# Nanobody variants against the FDX-ACB domain of a phenylalanine–tRNA ligase

The target is the FDX-ACB domain of the chloroplastic phenylalanine–tRNA ligase beta subunit from Gracilaria tenuistipitata var. liui. The site centres on one helix and takes in nearby loops, strand residues and part of a second helix.

Target sequence: SSYPSLTRDISLTVKNSCTISFIKARILSYENNLIESIEVFNYYKDKSINAFYNVGLRIVYRAHNRTLNYSDINRIDQEIDDLLNEYKL

The binder is a nanobody (VHH) of 119 residues, with this starting sequence: QLQLQESGPGLVKPSETLSLTCTVSGGPLSGDSIVLGWIRQPPGKGLEWIGWINSDGDTYYEPSLENRVTISVDTSKNQFSLKLSSVTAADTAVYYCARIDLVAFTRHRGQGTLVTVSS

Co-folded model of the target and the binder:
Amino acid sequence: SSYPSLTRDISLTVKNSCTISFIKARILSYENNLIESIEVFNYYKDKSINAFYNVGLRIVYRAHNRTLNYSDINRIDQEIDDLLNEYKL
Amino acid sequence: QLQLQESGPGLVKPSETLSLTCTVSGGPLSGDSIVLGWIRQPPGKGLEWIGWINSDGDTYYEPSLENRVTISVDTSKNQFSLKLSSVTAADTAVYYCARIDLVAFTRHRGQGTLVTVSS
């Protein structure tokens, strides 16, 4: 697509047993044609604490037929945030 | 074309184990970018996530179910499975298997199979 993308960053504290691949899979299982990529932009795990890690995910949105604005994706962002509550601590 | 098909008994008695198999055809079952999972929809309700498994064998199950759920893979048969123990009427649902490719950004889901828990 030649149209510009929009990005949104999500920061999560997650149980160690839930790999980043499972978080990405959960987001991608949400039926939405606008998600172009999900990238890890930050990762932190305190080695003295084996139960949890912190991850930053960047969701890149792009439409094939128009330029998106932030109001276009605010509802989707909220739905994804709600969906991810199951993984958060 | 990659397709997923659920199979297993449609009727399970209370306290027994629900056992389903998902057969993948038209493509590989698993790979470094592939996450496999099970989802269900109880009558009149939305979809409920059950759990995921990746190519390394790591699993992550819905916390309310994790003591009763096992997801496993049989690469020789191009299949993966769900076992849910100690079922009750609350486990009656349409069960779907799913395959997510994190590189291709694709999702495949089976057509679903109704499992009824009844004496």
């Amino acid at each position: 697509s030649s149209y510009p993308s929009l990005t949104r960053d999500i920061s999560l504290t997650v149980k160690n047993s839930c790999t980043i691949s499972f978080i990405k899979a959960r987001i991608l299982s949400y039926e939405n044609n606008l998600i172009e990529s999900i990238e890890v932009f930050n990762y932190y795990k305190d080695k003295s604490i084996n139960a949890f890690y912190n991850v930053g995910l960047r969701i890149v949105y792009r439409a094939h037929n128009r330029t998106l604005n932030y109001s276009d994706i605010n509802r989707i962002d909220q739905e994804i945030d709600d969906l991810l509550n199951e993984y958060k601590l | 074309q990659l397709q997923l098909q659920e199979s297993g008994p449609g009727l399970v008695k209370p306290s027994e184990t629900l056992s389903l198999t998902c057969t993948v055809s038209g493509g590989p079952l698993s790979g470094d970018s592939i996450v496999l999972g099970w989802i269900r929809q109880p009558p009149g309700k939305g979809l409920e996530w059950i759990g995921w498994i990746n190519s390394d064998g790591d699993t992550y199950y819905e916390p309310s179910l994790e003591n009763r759920v096992t997801i496993s893979v049989d690469t020789s048969k191009n299949q993966f499975s769900l076992k849910l123990s100690s079922v009750t009427a609350a486990d009656t649902a349409v069960y779907y298997c799913a395959r997510i490719d994190l590189v291709a950004f694709t999702r495949h889901r089976g057509q679903g199979t109704l499992v009824t828990v009844s004496s």

Both chains are numbered sequentially, without an antibody numbering scheme. All structures and binding effects here are computed rather than measured, so they may be mistaken.

## Mutant 1: L102I

L102, in the binder's CDR3, rests against the target's S21, K24 and A25. If the L102I mutant were built, would it be expected to beat the starting design at binding?

Result: Most likely, yes, and it becomes the working design. Isoleucine keeps those contacts and also reaches the target's L28. Branching closer to the backbone probably fits this stretch of helix more snugly.

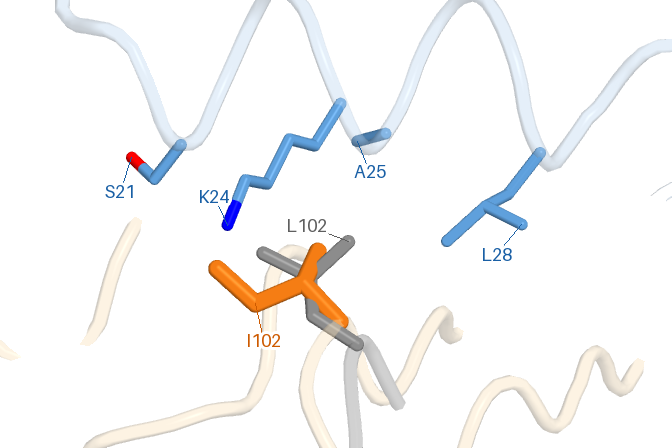
L102I beside target S21, K24, A25 and L28, with the old side chain gray, the new one orange and the target's residues blue. Dashes in these pictures mark polar contacts in a single prediction; the text counts only contacts that most of the models share.

## Mutant 2: N54Y

The binder's N54, in CDR2, touches the target's F22. Would N54Y be considered an affinity-maturing edit?

Result: No, it sharply erodes predicted affinity, and N54 stays. The mutant cannot be placed reliably on the target, so its contacts are unknown. A bulky ring may not fit where the small amide sits.

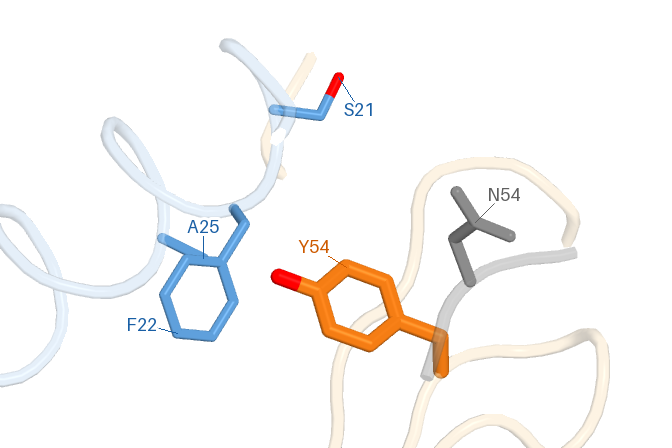
N54Y with target residues S21, F22 and A25.

## Mutant 3: N54V

N54V replaces the same asparagine, next to the target's F22, with a small hydrophobic residue. Is this mutant predicted to be a stronger binder?

Result: No, it is modelled as far weaker, with no dependable bound arrangement, and is set aside. Since valine is small, bulk alone seems an insufficient explanation. Asparagine's polarity or backbone preferences may help shape CDR2.

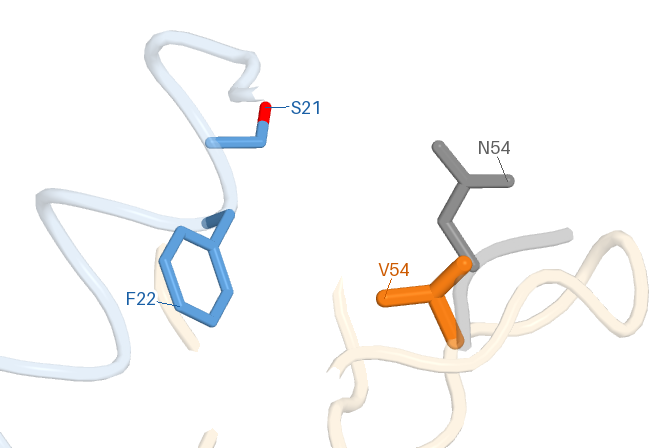
N54V with target residues S21 and F22.

## Mutant 4: V35A

V35, in the binder's CDR1, lies against the target's S21, F22 and A25. How does V35A affect the thermodynamic favourability of binding?

Result: It is computed to fall steeply, so V35 remains. No convincing complex emerges. Removing valine's two methyl groups plausibly leaves a hollow against the target helix.

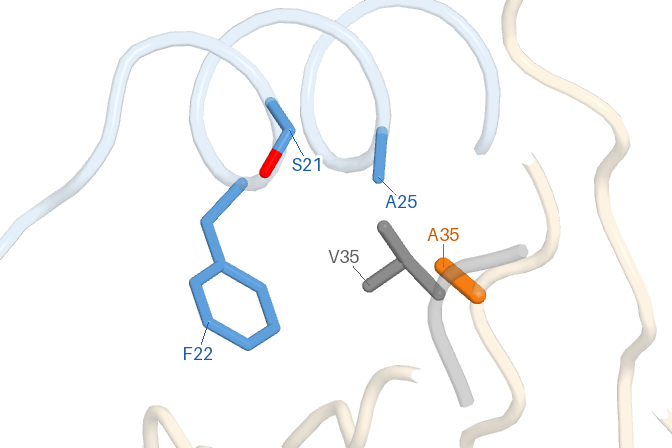
V35A with target residues S21, F22 and A25.

## Mutant 5: I100L

The binder's I100, in CDR3, meets the target's A25, L28 and S29. Assuming the I100L mutant were built, would it outdo the working design?

Result: Probably not; they are predicted to be about even, and I100 is kept. Leucine holds the target's A25 and L28 but lets go of S29. The binder's I102 also loses target L28, and its R107 stops packing against target S29. These losses do not explain the level outcome, though similar hydrophobic bulk may be enough here.

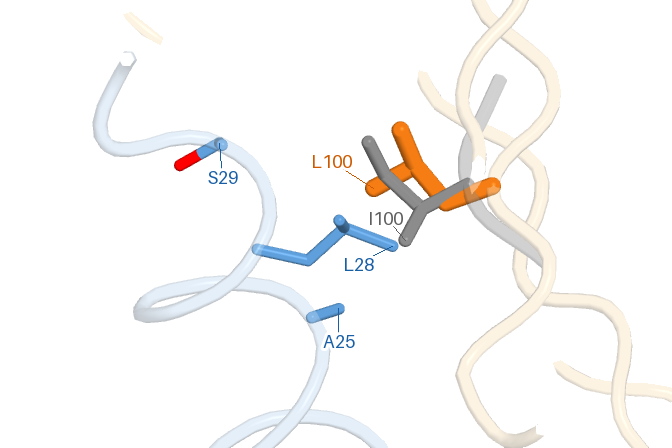
I100L with target residues A25, L28 and S29.

## Mutant 6: Y60F

Y60, in the binder's CDR2, nestles among the target's S17, C18, F22 and Y87. Would Y60F count as affinity maturation?

Result: Yes, predicted affinity improves, and F60 joins the working design. Phenylalanine touches the same residues, so the contacts offer no explanation. One possibility is that tyrosine's hydroxyl gives up water on binding without finding a hydrogen-bond partner, a cost phenylalanine avoids.

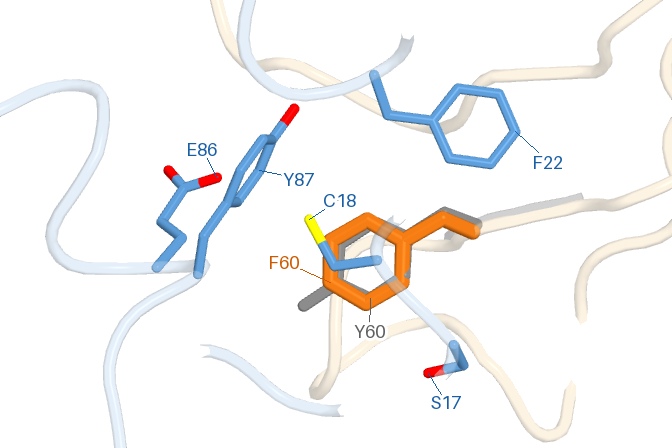
Y60F with target residues S17, C18, F22, E86 and Y87.

## Mutant 7: I102L

The binder's I102 contacts the target's S21, K24, A25 and L28. Does I102L, which restores the starting residue with F60 now present, make a stronger binder?

Result: No, it is predicted to be weaker, and I102 stays. Leucine now reaches only the target's S21 and K24. As the two side chains are isomers, the preference for isoleucine probably reflects shape.

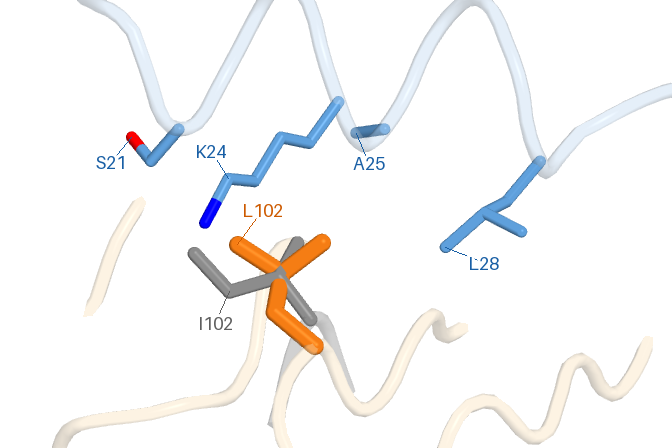
I102L with target residues S21, K24, A25 and L28.

## Mutant 8: F105L

F105, in the binder's CDR3, spreads across the target's L28, I35, E36, S37 and I38. What does F105L do to the favourability of binding?

Result: It goes up in the prediction, and L105 is carried forward. Leucine touches only the target's L28 and E36, so added contact cannot account for the gain. The smaller side chain may sit between helix and strand with less strain.

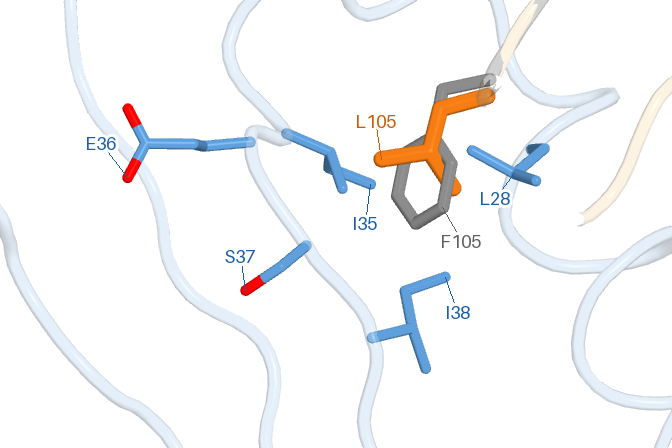
F105L with target residues L28, I35, E36, S37 and I38.

## Mutant 9: W52H

The binder's W52, in CDR2, covers the target's F22, A25, R26 and S29 and hydrogen-bonds to its Y87. Would a W52H mutant beat the working design at binding?

Result: Probably not; it is expected to fall far short, and W52 is retained. Histidine touches only the target's F22, and the hydrogen bond is gone. The binder's V35 and N54 lose hold of F22, and V35 of target S21, while binder W49 and L105 gain target F22 and S37 respectively. The smaller ring seems to unsettle the surrounding packing.

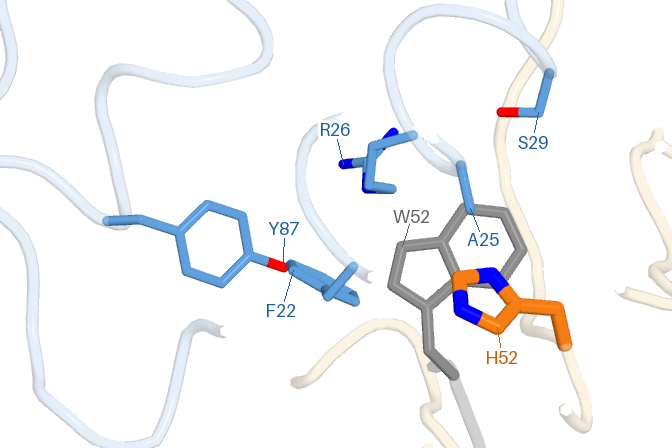
W52H with target residues F22, A25, R26, S29 and Y87.

## Mutant 10: W52Q

W52Q puts a flexible amide where the binder's tryptophan spans the target helix and bonds to target Y87. Would this edit mature affinity?

Result: No, computed affinity drops severely, and the edit is left out. The model finds no trustworthy binding position. Glutamine can donate a hydrogen bond, but presumably cannot replace the broad, flat surface of the indole ring.

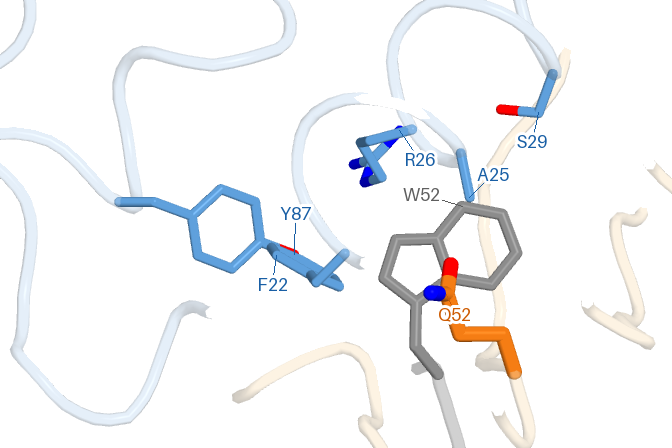
W52Q with target residues F22, A25, R26, S29 and Y87.

## Mutant 11: I102Y

In the current model of the working design, binder I102 lies on the target's S21, K24 and A25. Is the I102Y mutant a stronger binder?

Result: No, it is modelled as weaker, so isoleucine remains. Tyrosine keeps the target's S21 and K24 but loses A25. Its long, rigid side chain probably cannot tuck as close to the helix.

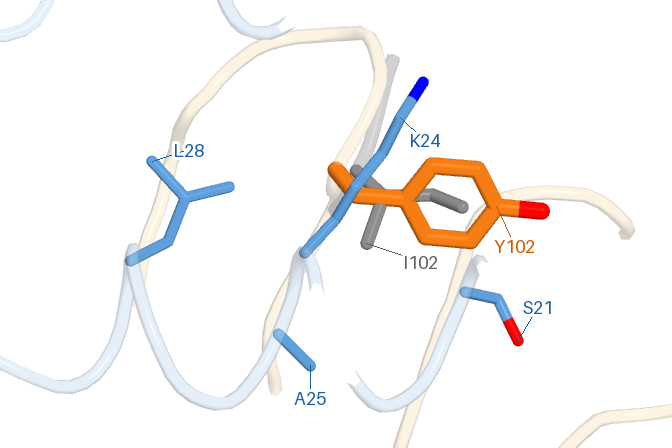
I102Y with target residues S21, K24, A25 and L28.

## Mutant 12: F60L

The binder's F60 sits against the target's S17, C18, F22 and Y87. How is the thermodynamic favourability of binding affected by F60L?

Result: It is predicted to be essentially unaffected, and the working design keeps F60. Leucine reaches the same target residues. Together with Y60F, this suggests that the position favors a nonpolar side chain, which need not be aromatic.

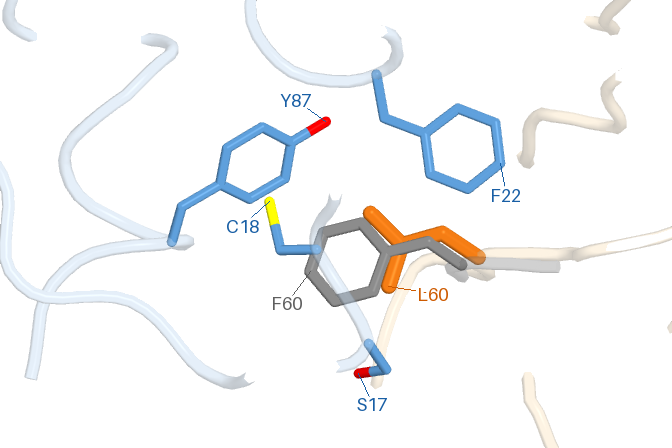
F60L with target residues S17, C18, F22 and Y87.

## Mutant 13: R107E

R107, in the binder's CDR3, leans on the target's S29 and hydrogen-bonds to its backbone. Its salt bridge to target E31, seen in the starting design, is absent by this point. If built, would the charge-reversed R107E mutant bind better than the working design?

Result: Most likely, yes, according to the prediction, and E107 is adopted. Glutamate only grazes the target's L28, S29 and N32, while the binder's framework R109 takes over the hydrogen bond to the S29 backbone. The benefit may therefore be indirect, with R109 better placed to make that bond.

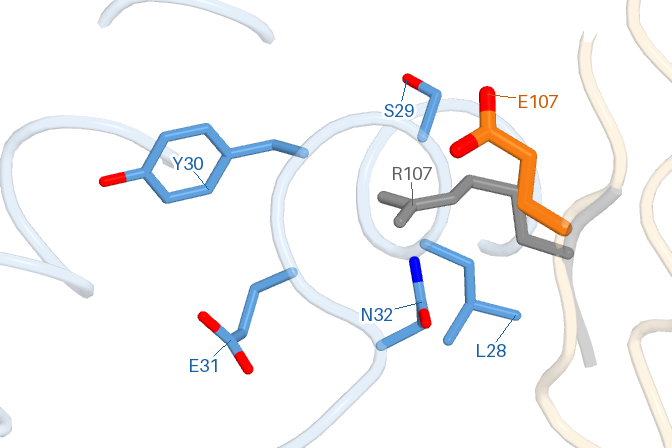
R107E with target residues L28, S29, Y30, E31 and N32.

## Mutant 14: N54L

N54L swaps the binder's asparagine, still touching target F22, for a nonpolar side chain of similar shape. Would it be considered affinity-maturing?

Result: No, it greatly erodes predicted affinity, and N54 stays. No reliable bound structure is available to explain why. With tyrosine, valine and leucine all faring badly, the polar amide or asparagine's ease in tight turns probably matters more than size.

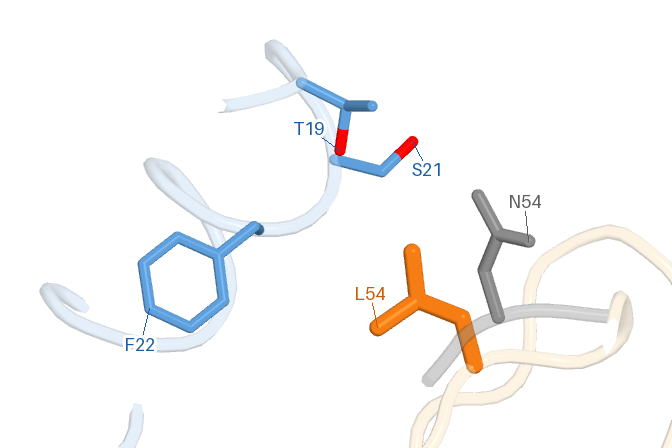
N54L with target residues T19, S21 and F22.

## Mutant 15: W52L

The binder's W52 still contacts the target's F22, A25, R26 and S29 and bonds to its Y87. Does W52L give a stronger binder?

Result: No, the computed binding is weaker, and tryptophan is kept. Leucine retains only the target's F22 and R26. Around target S29, the binder's I100 contact and R109 hydrogen bond disappear, while its W49 and E107 move into contact, E107 with a hydrogen bond. These adjustments apparently cannot make up for the missing indole.

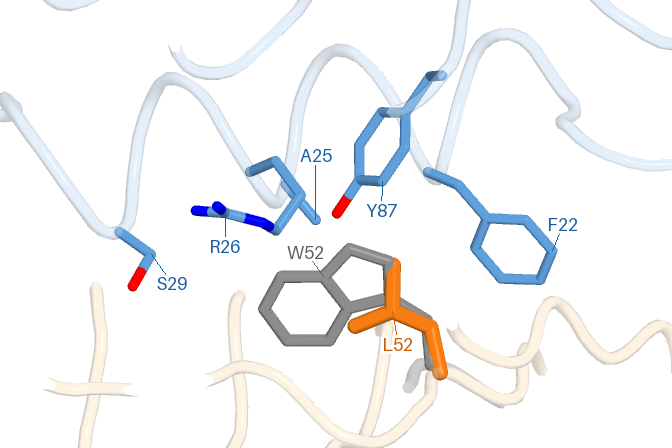
W52L with target residues F22, A25, R26, S29 and Y87.

## Mutant 16: W52I

W52I places a beta-branched side chain where the binder's tryptophan meets the target helix and target Y87. What happens to the favourability of binding?

Result: It is predicted to go down a long way, leaving the working design unchanged. Isoleucine touches only the target's F22. The binder's D58, I100 and I102 lose target F22, S29 and L28 respectively, although its W49 gains target S29 and its L105 gains target S37. Isoleucine may fare worse than leucine because it also misses the target's R26.

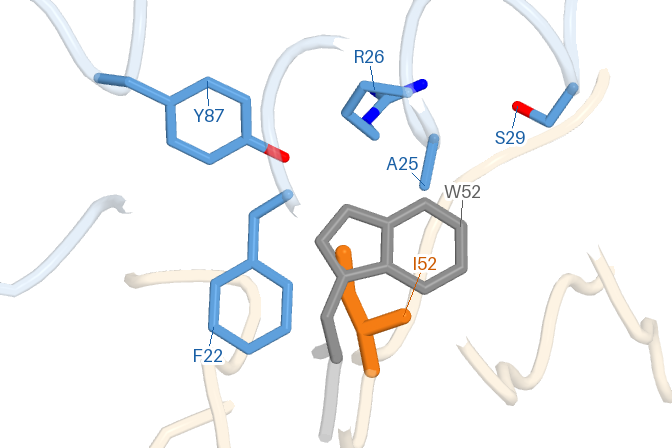
W52I with target residues F22, A25, R26, S29 and Y87.

## The design with Y60F, L102I, F105L and R107E

The best design of the series carries these four edits and is predicted to bind far better than the starting design, with a confidently modelled interface.

Final sequence: QLQLQESGPGLVKPSETLSLTCTVSGGPLSGDSIVLGWIRQPPGKGLEWIGWINSDGDTFYEPSLENRVTISVDTSKNQFSLKLSSVTAADTAVYYCARIDIVALTEHRGQGTLVTVSS

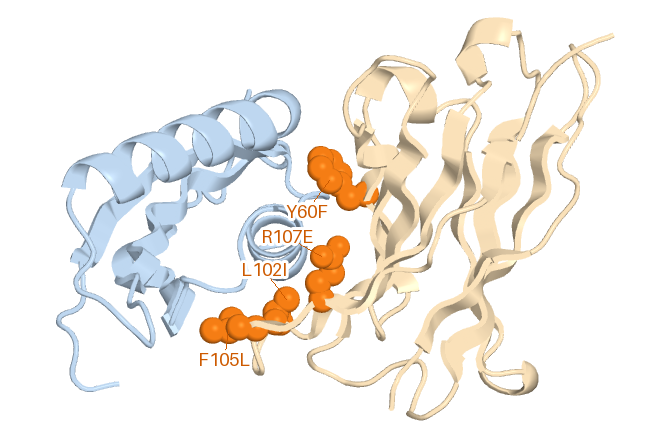
The whole final complex, with the target pale blue, the binder pale orange and the side chains that differ from the start as orange spheres.

## What does this target want from a binder?

The predictions favor close, largely hydrophobic packing along the target helix from S21 to S29, especially around F22 and A25. On the binder, tryptophan at 52 spans that surface and hydrogen-bonds to target Y87, while valine at 35 and asparagine at 54 both meet target F22. Framework W49 and CDR2 D58 also make contact, but their importance is untested.

Around this core, the predictions favor nonpolar binder residues of suitable shape: isoleucine at 102, leucine at 105, phenylalanine or leucine at 60, and isoleucine or leucine at 100. At 107 they prefer glutamate to arginine, with binder R109 bonding to the backbone of target S29.

They argue against smaller side chains at 52, alanine at 35 and hydrophobic replacements at 54. They also disfavor leucine or tyrosine at 102, tyrosine at 60 and phenylalanine at 105, where touching more of the target does not bring better predicted binding.